The target was a bacterial GIY-YIG nuclease family protein: MGTFHSDKGPLHGITVVVRTNTNAVYIGRCDTQTPTGIFLNDADKHAEGQDGKSNEDYIKTAAQWGHWPRIPQVVVPAEEITEVVRLAEIRKS

The starting binder was a nanobody (VHH): QVQLVESGGGLVQPGGSLRLSCAASGFSFSSYSTLILGWFRQAPGQGLEAVAAISAKSGKTYYADSVKGRFTISRDNSKNTLYLQMNSLRAEDTAVYYCAARVTPRDNPDRVISYWGQGTLVTVSS

The site centered on target Trp65, in a helix, and Trp68, in the following loop. The nanobody's three complementarity-determining regions (CDRs) and framework Phe40 gathered around these rings, while CDR3 also reached target strand residues Ile14, Thr15 and Arg29. Numbering is sequential along each chain and follows no antibody scheme. All structures and binding effects described here were computed, not measured. Each variant was compared with its parent, the best design up to that point.

The first variant carried Ala53→Phe + Lys60→Trp in CDR2. Binder Ala53 had only grazed target Trp65 and Trp68, while Lys60 lay against Trp65. When modeled, the pair appeared to impair binding, and the parent was retained. No reliable pose emerged, so crowding by the large new rings was only a possible explanation.

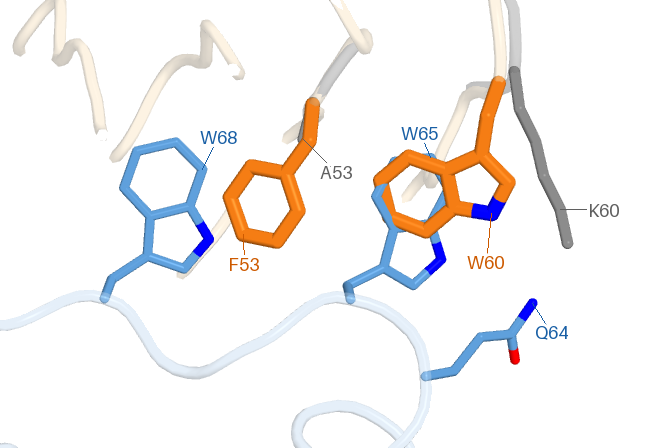
Ala53→Phe + Lys60→Trp overlaid on the parent's pose near target Gln64, Trp65 and Trp68, with old side chains gray, new ones orange and target residues blue. Dashes in these pictures mark polar contacts in a single prediction; the discussion ignores those that don't recur across predictions.

Ser55→Arg + Asp110→His changed CDR2 and CDR3. Ser55 had scarcely reached target Trp65; Asp110 had rested on target Ile14 and hydrogen-bonded through its backbone to Thr15. The variant was predicted to enhance affinity greatly and became the parent. Arg55 lay against Trp65 and hydrogen-bonded to the target's Gln64 backbone. His110 packed against target Gly13 and Ile14, bonded to the backbone and side chain of Thr15, and used its own backbone to bond to Arg29. Binder Tyr62 also gained a hydrogen bond to target Lys53. Arginine's reach and histidine's flat, polar ring plausibly let each combine packing with hydrogen bonding, though their contributions could not be separated.

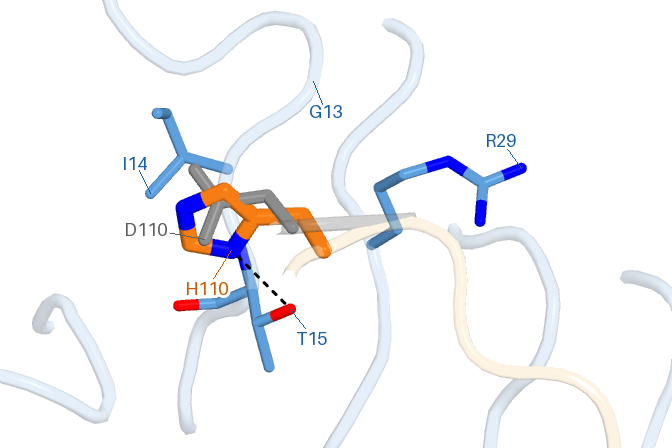
Asp110→His beside target Gly13, Ile14, Thr15 and Arg29.

Arg55→Asn + Lys60→Arg replaced CDR2 residues that lay on target Trp65, with Arg55 also bonding to Gln64. Predicted affinity was severely compromised. Arg60 still met Trp65, but Asn55 hardly did, and the Gln64 bond disappeared. Binder Tyr62 lost target Lys53 and Thr61, and binder Glu49 lost target Asp51. Asparagine was probably too short to stand in for arginine.

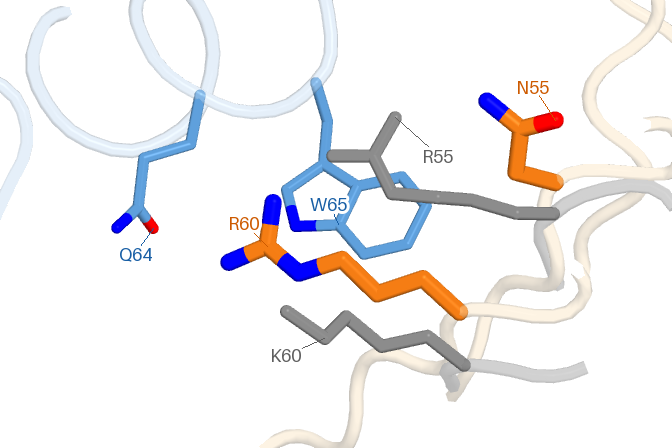
Arg55→Asn + Lys60→Arg beside target Gln64 and Trp65.

Lys60→Leu + His110→Glu altered the lysine on target Trp65 and the histidine spanning Gly13, Ile14, Thr15 and Arg29. With these mutations, affinity was expected to fall sharply. Leu60 only brushed Trp65, and Glu110 merely leaned on Arg29. An opposite charge near that arginine apparently could not make up for the lost packing and hydrogen bonds.

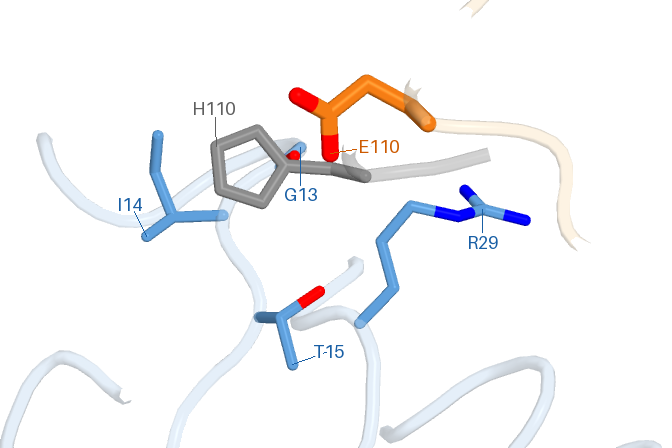
His110→Glu with target Gly13, Ile14, Thr15 and Arg29.

Asp107→Gly + Ser114→Ala lay within CDR3. Asp107 had made no lasting target contact, while Ser114 hydrogen-bonded to the backbone of target Pro69. In the model, this pair appeared to enhance binding, and it was carried forward in the new parent. Ala114 packed against Pro69, and Gly107 still had no consistent partner. A methyl group may have suited the nonpolar proline ring, or glycine may have eased the loop's conformation; the contacts did not settle which.

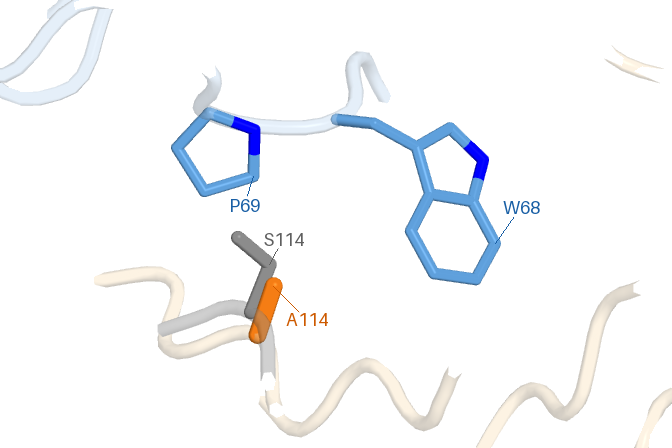
Ser114→Ala beside target Trp68 and Pro69.

Lys60→Met + Tyr62→Phe changed CDR2 neighbors of target Trp65, of which Tyr62 also touched target Thr61 and bonded to Lys53. The variant was predicted to leave affinity about the same and was not adopted. Both new side chains kept the packing, although phenylalanine could not make the hydrogen bond. This suggested that packing mattered more here than the lysine's charge or the tyrosine's hydroxyl.

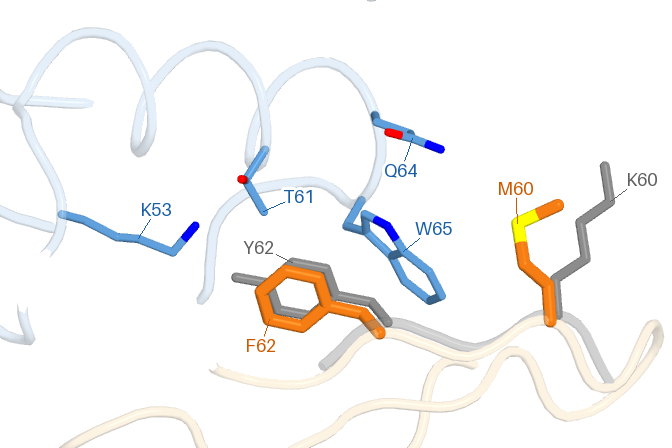
Lys60→Met + Tyr62→Phe among target Lys53, Thr61, Gln64 and Trp65.

Arg55→Ser + His110→Asp restored two starting residues, removing the arginine on target Gln64 and Trp65 and the histidine on the target's strands. Computed affinity was heavily compromised. The complex could not be modeled with confidence, but the result agreed with the earlier gain from the opposite mutations.

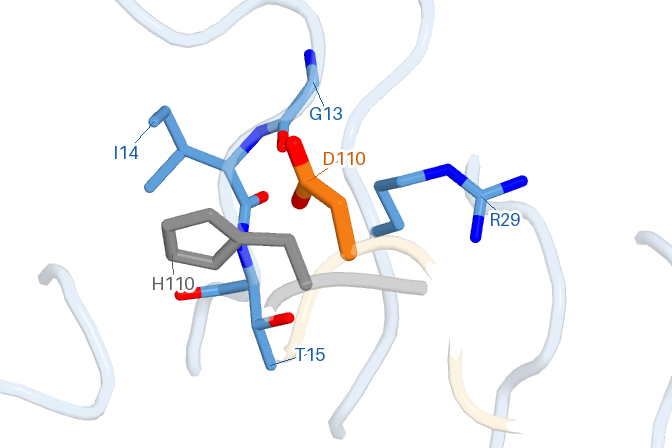
His110→Asp overlaid on the parent's pose near target Gly13, Ile14, Thr15 and Arg29.

Lys60→Arg + His110→Asp exchanged the lysine against target Trp65 and the histidine against Gly13, Ile14, Thr15 and Arg29. A binder carrying both was expected to lose affinity. Arg60 stayed on Trp65, and Asp110 kept the Ile14 packing and Thr15 hydrogen bonds, but the Gly13 and Arg29 contacts were gone. Aspartate seemed to cover the strand surface less fully than the ring had.

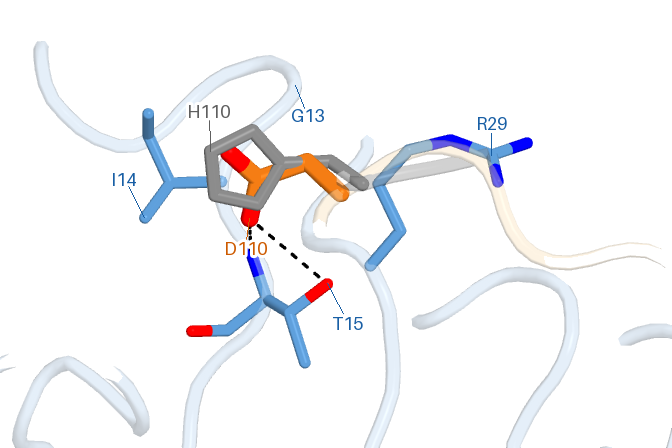
His110→Asp beside target Gly13, Ile14, Thr15 and Arg29.

Lys60→Tyr + His110→Ser changed the same partners of target Trp65 and the strands. As modeled, it appeared to impair binding severely. Tyr60 lay on Trp65, but Ser110 made only a hydrogen bond to the target's Gly13 backbone. Binder Arg111 lost its packing on target Arg29, while binder Leu48 gained packing on Arg70. Serine was probably too small to fill the histidine's place.

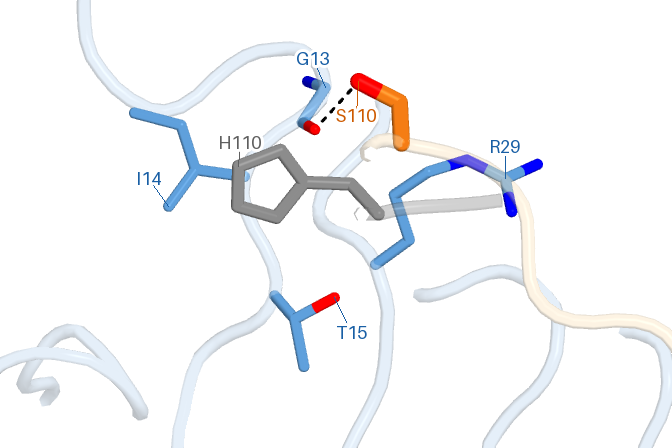
His110→Ser with target Gly13, Ile14, Thr15 and Arg29.

Ile36→Arg + His110→Asp replaced the strand-facing histidine along with a CDR1 isoleucine that touched target Trp65 and Trp68. Relative to the parent, it was predicted to reduce affinity greatly. Arg36 bonded to the Trp65 backbone and lay on Trp68, while Asp110 reached only target Ile14 and Thr15. Binder Arg55 lost Gln64 and Trp65, and Tyr62 lost its bond to target Lys53, although framework Leu48 and Trp116 gained contacts with target Arg70 and Pro69, respectively. A long, charged residue beside the tryptophans may have unsettled CDR2, compounding the loss of histidine.

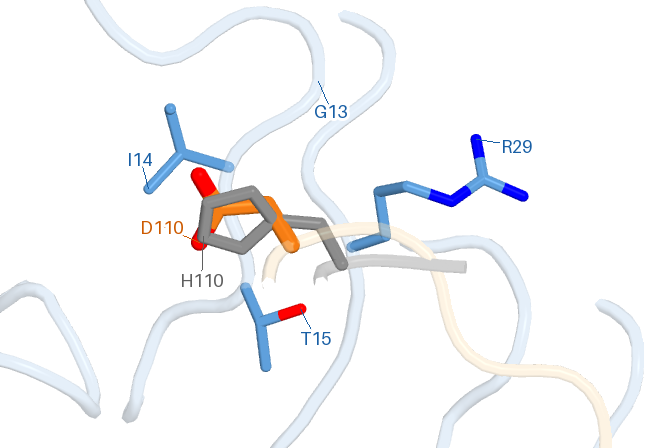
His110→Asp near target Gly13, Ile14, Thr15 and Arg29.

Ile36→Thr + Arg102→Tyr changed that isoleucine and a CDR3 arginine, which had packed against target Gly66 and Trp68 and bonded to the His67 backbone. Predicted affinity was badly compromised, and no dependable pose was found. Threonine may have offered the tryptophans too little nonpolar surface, and rigid tyrosine may have followed the target loop less well than arginine.

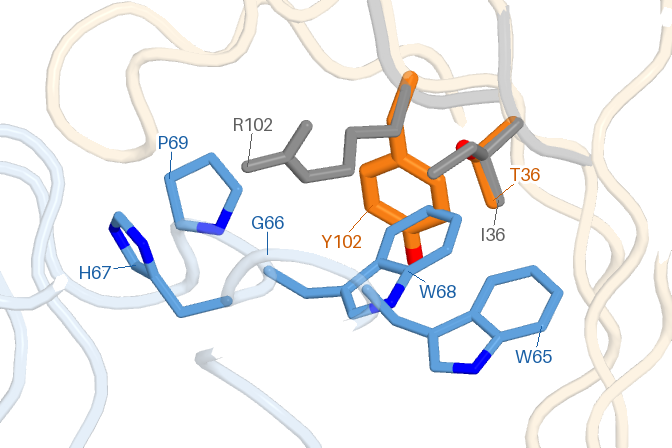
Ile36→Thr + Arg102→Tyr overlaid on the parent's pose along target Trp65 through Pro69.

Thr61→His + Arg102→Glu replaced the same loop-contacting arginine and the binder's own Thr61, a CDR2 residue that only skimmed target Trp65. With this pair, affinity was expected to drop steeply. The pose was uncertain, so contacts offered no explanation, though glutamate's shorter, acidic side chain could not have donated a hydrogen bond as arginine's did.

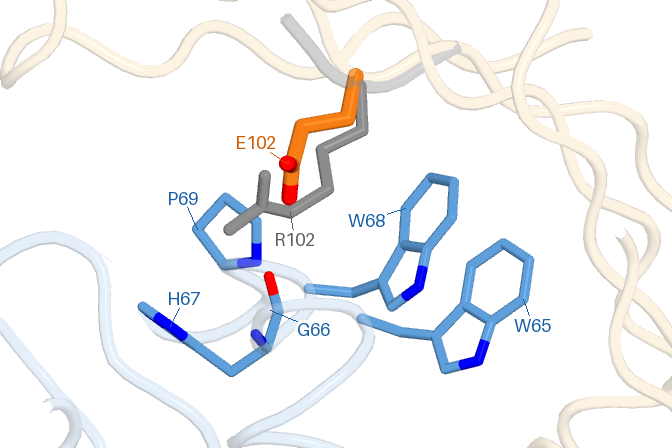
Arg102→Glu overlaid on the parent's pose along target Trp65 through Pro69.

His110→Asp + Val112→Tyr altered the histidine on the target's strands and a CDR3 valine resting on target Pro69. The modeled variant appeared to bind far more weakly. Tyr112 left Pro69 to pack against target Thr15 and His67, also hydrogen-bonding to the latter. Asp110 held Ile14 and Thr15 but lacked the Gly13 and Arg29 contacts. Binder Arg102 lost target Gly66, and its bond moved from the His67 backbone to that of Trp65. The tyrosine's new contacts apparently did not offset these disruptions.

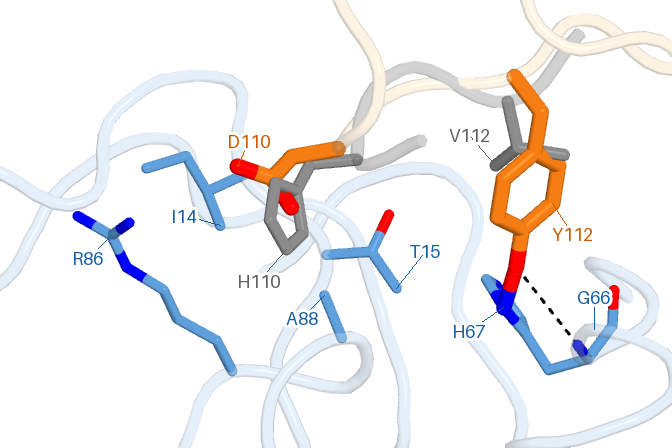
His110→Asp + Val112→Tyr, with the parent overlaid on the new pose, near target Ile14, Thr15, Gly66 and His67.

Arg55→Leu + Thr61→Leu placed leucines in CDR2, where Arg55 had engaged target Gln64 and Trp65 and binder Thr61 had hardly met Trp65. The pair was predicted to reduce affinity greatly and gave no trustworthy pose. Leucine's shorter reach and lack of a side-chain hydrogen-bond donor at position 55 were plausible causes.

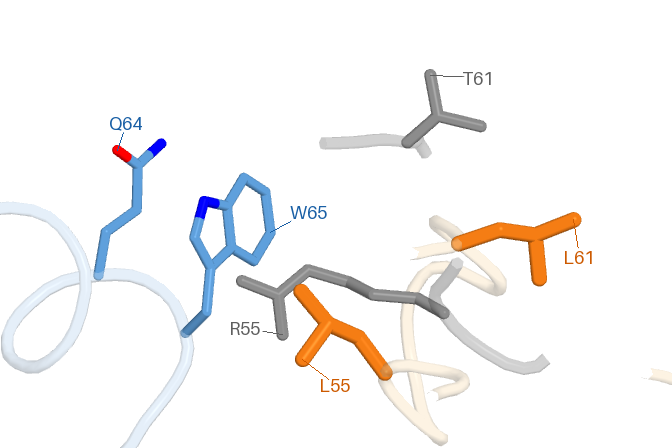
Arg55→Leu + Thr61→Leu beside target Gln64 and Trp65.

Arg55→Glu + Tyr62→Phe reversed the charge beside target Gln64 and Trp65 and removed the hydroxyl bonded to target Lys53. Computed affinity was severely compromised. Glu55 had no stable contact, and Phe62 retained only Trp65. Binder Ile36, Leu48 and His110 lost contacts with target Trp65, Arg70 and Ile14, respectively, although Arg111 gained a salt bridge to target Asp42. Since Phe62 had been tolerated alongside Met60, glutamate was the likelier cause.

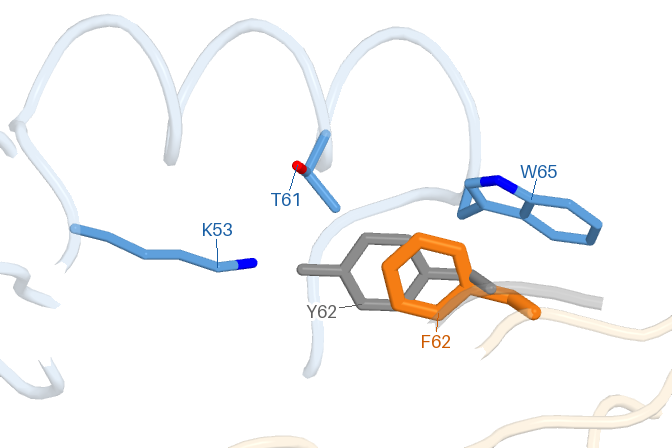
Tyr62→Phe beside target Lys53, Thr61 and Trp65.

Gly38→Leu + Tyr62→Phe enlarged a CDR1 glycine at the edge of target Trp68 and again changed the tyrosine touching target Lys53, Thr61 and Trp65. Affinity was expected to fall sharply, and the binder could not be placed reliably. Given the earlier tolerance of Phe62, leucine may have occupied space needed by Trp68.

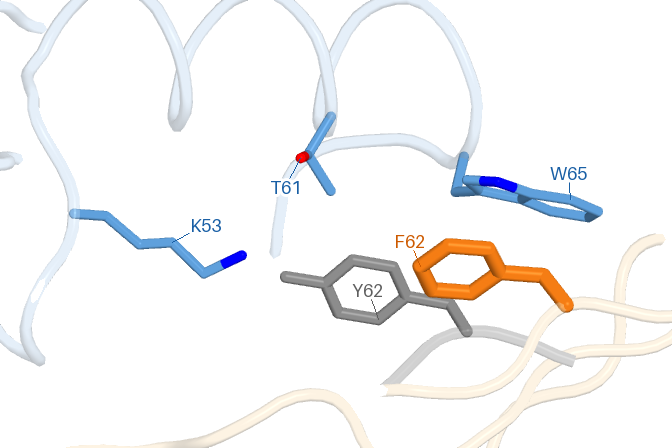
Tyr62→Phe with target Lys53, Thr61 and Trp65.

The best design overall carried Ser55→Arg + Asp107→Gly + Asp110→His + Ser114→Ala. It had a confidently modeled interface and was predicted to bind far better than the starting nanobody: QVQLVESGGGLVQPGGSLRLSCAASGFSFSSYSTLILGWFRQAPGQGLEAVAAIRAKSGKTYYADSVKGRFTISRDNSKNTLYLQMNSLRAEDTAVYYCAARVTPRGNPHRVIAYWGQGTLVTVSS

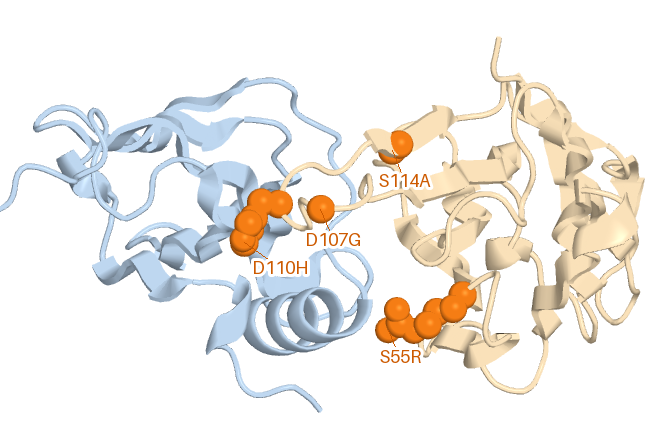
The final complex, with the target pale blue, the binder pale orange and side chains that differ from the start as orange spheres.

Taken together, the predictions favored a binder that enclosed target Trp65 and Trp68 while also holding the strands around Thr15. Binder Ile36, Phe40, Ala53, Ala100 and Trp116 supplied nonpolar packing for the tryptophans, and Arg55 and Arg102 combined packing with hydrogen bonds to the target backbone. Histidine was favored at position 110, where it could both cover the strands and bond to them, and compact Val112 and Ala114 suited target Pro69. Positions 60 and 62 appeared to need a flexible chain and an aromatic ring, with methionine and phenylalanine serving about as well as lysine and tyrosine.

Because the mutations came in pairs, these single-position preferences remained inferences. The predictions argued against replacing Arg55 or Arg102, putting an acid or serine at position 110, making position 36 polar, or adding bulk at binder positions 38, 53 and 112.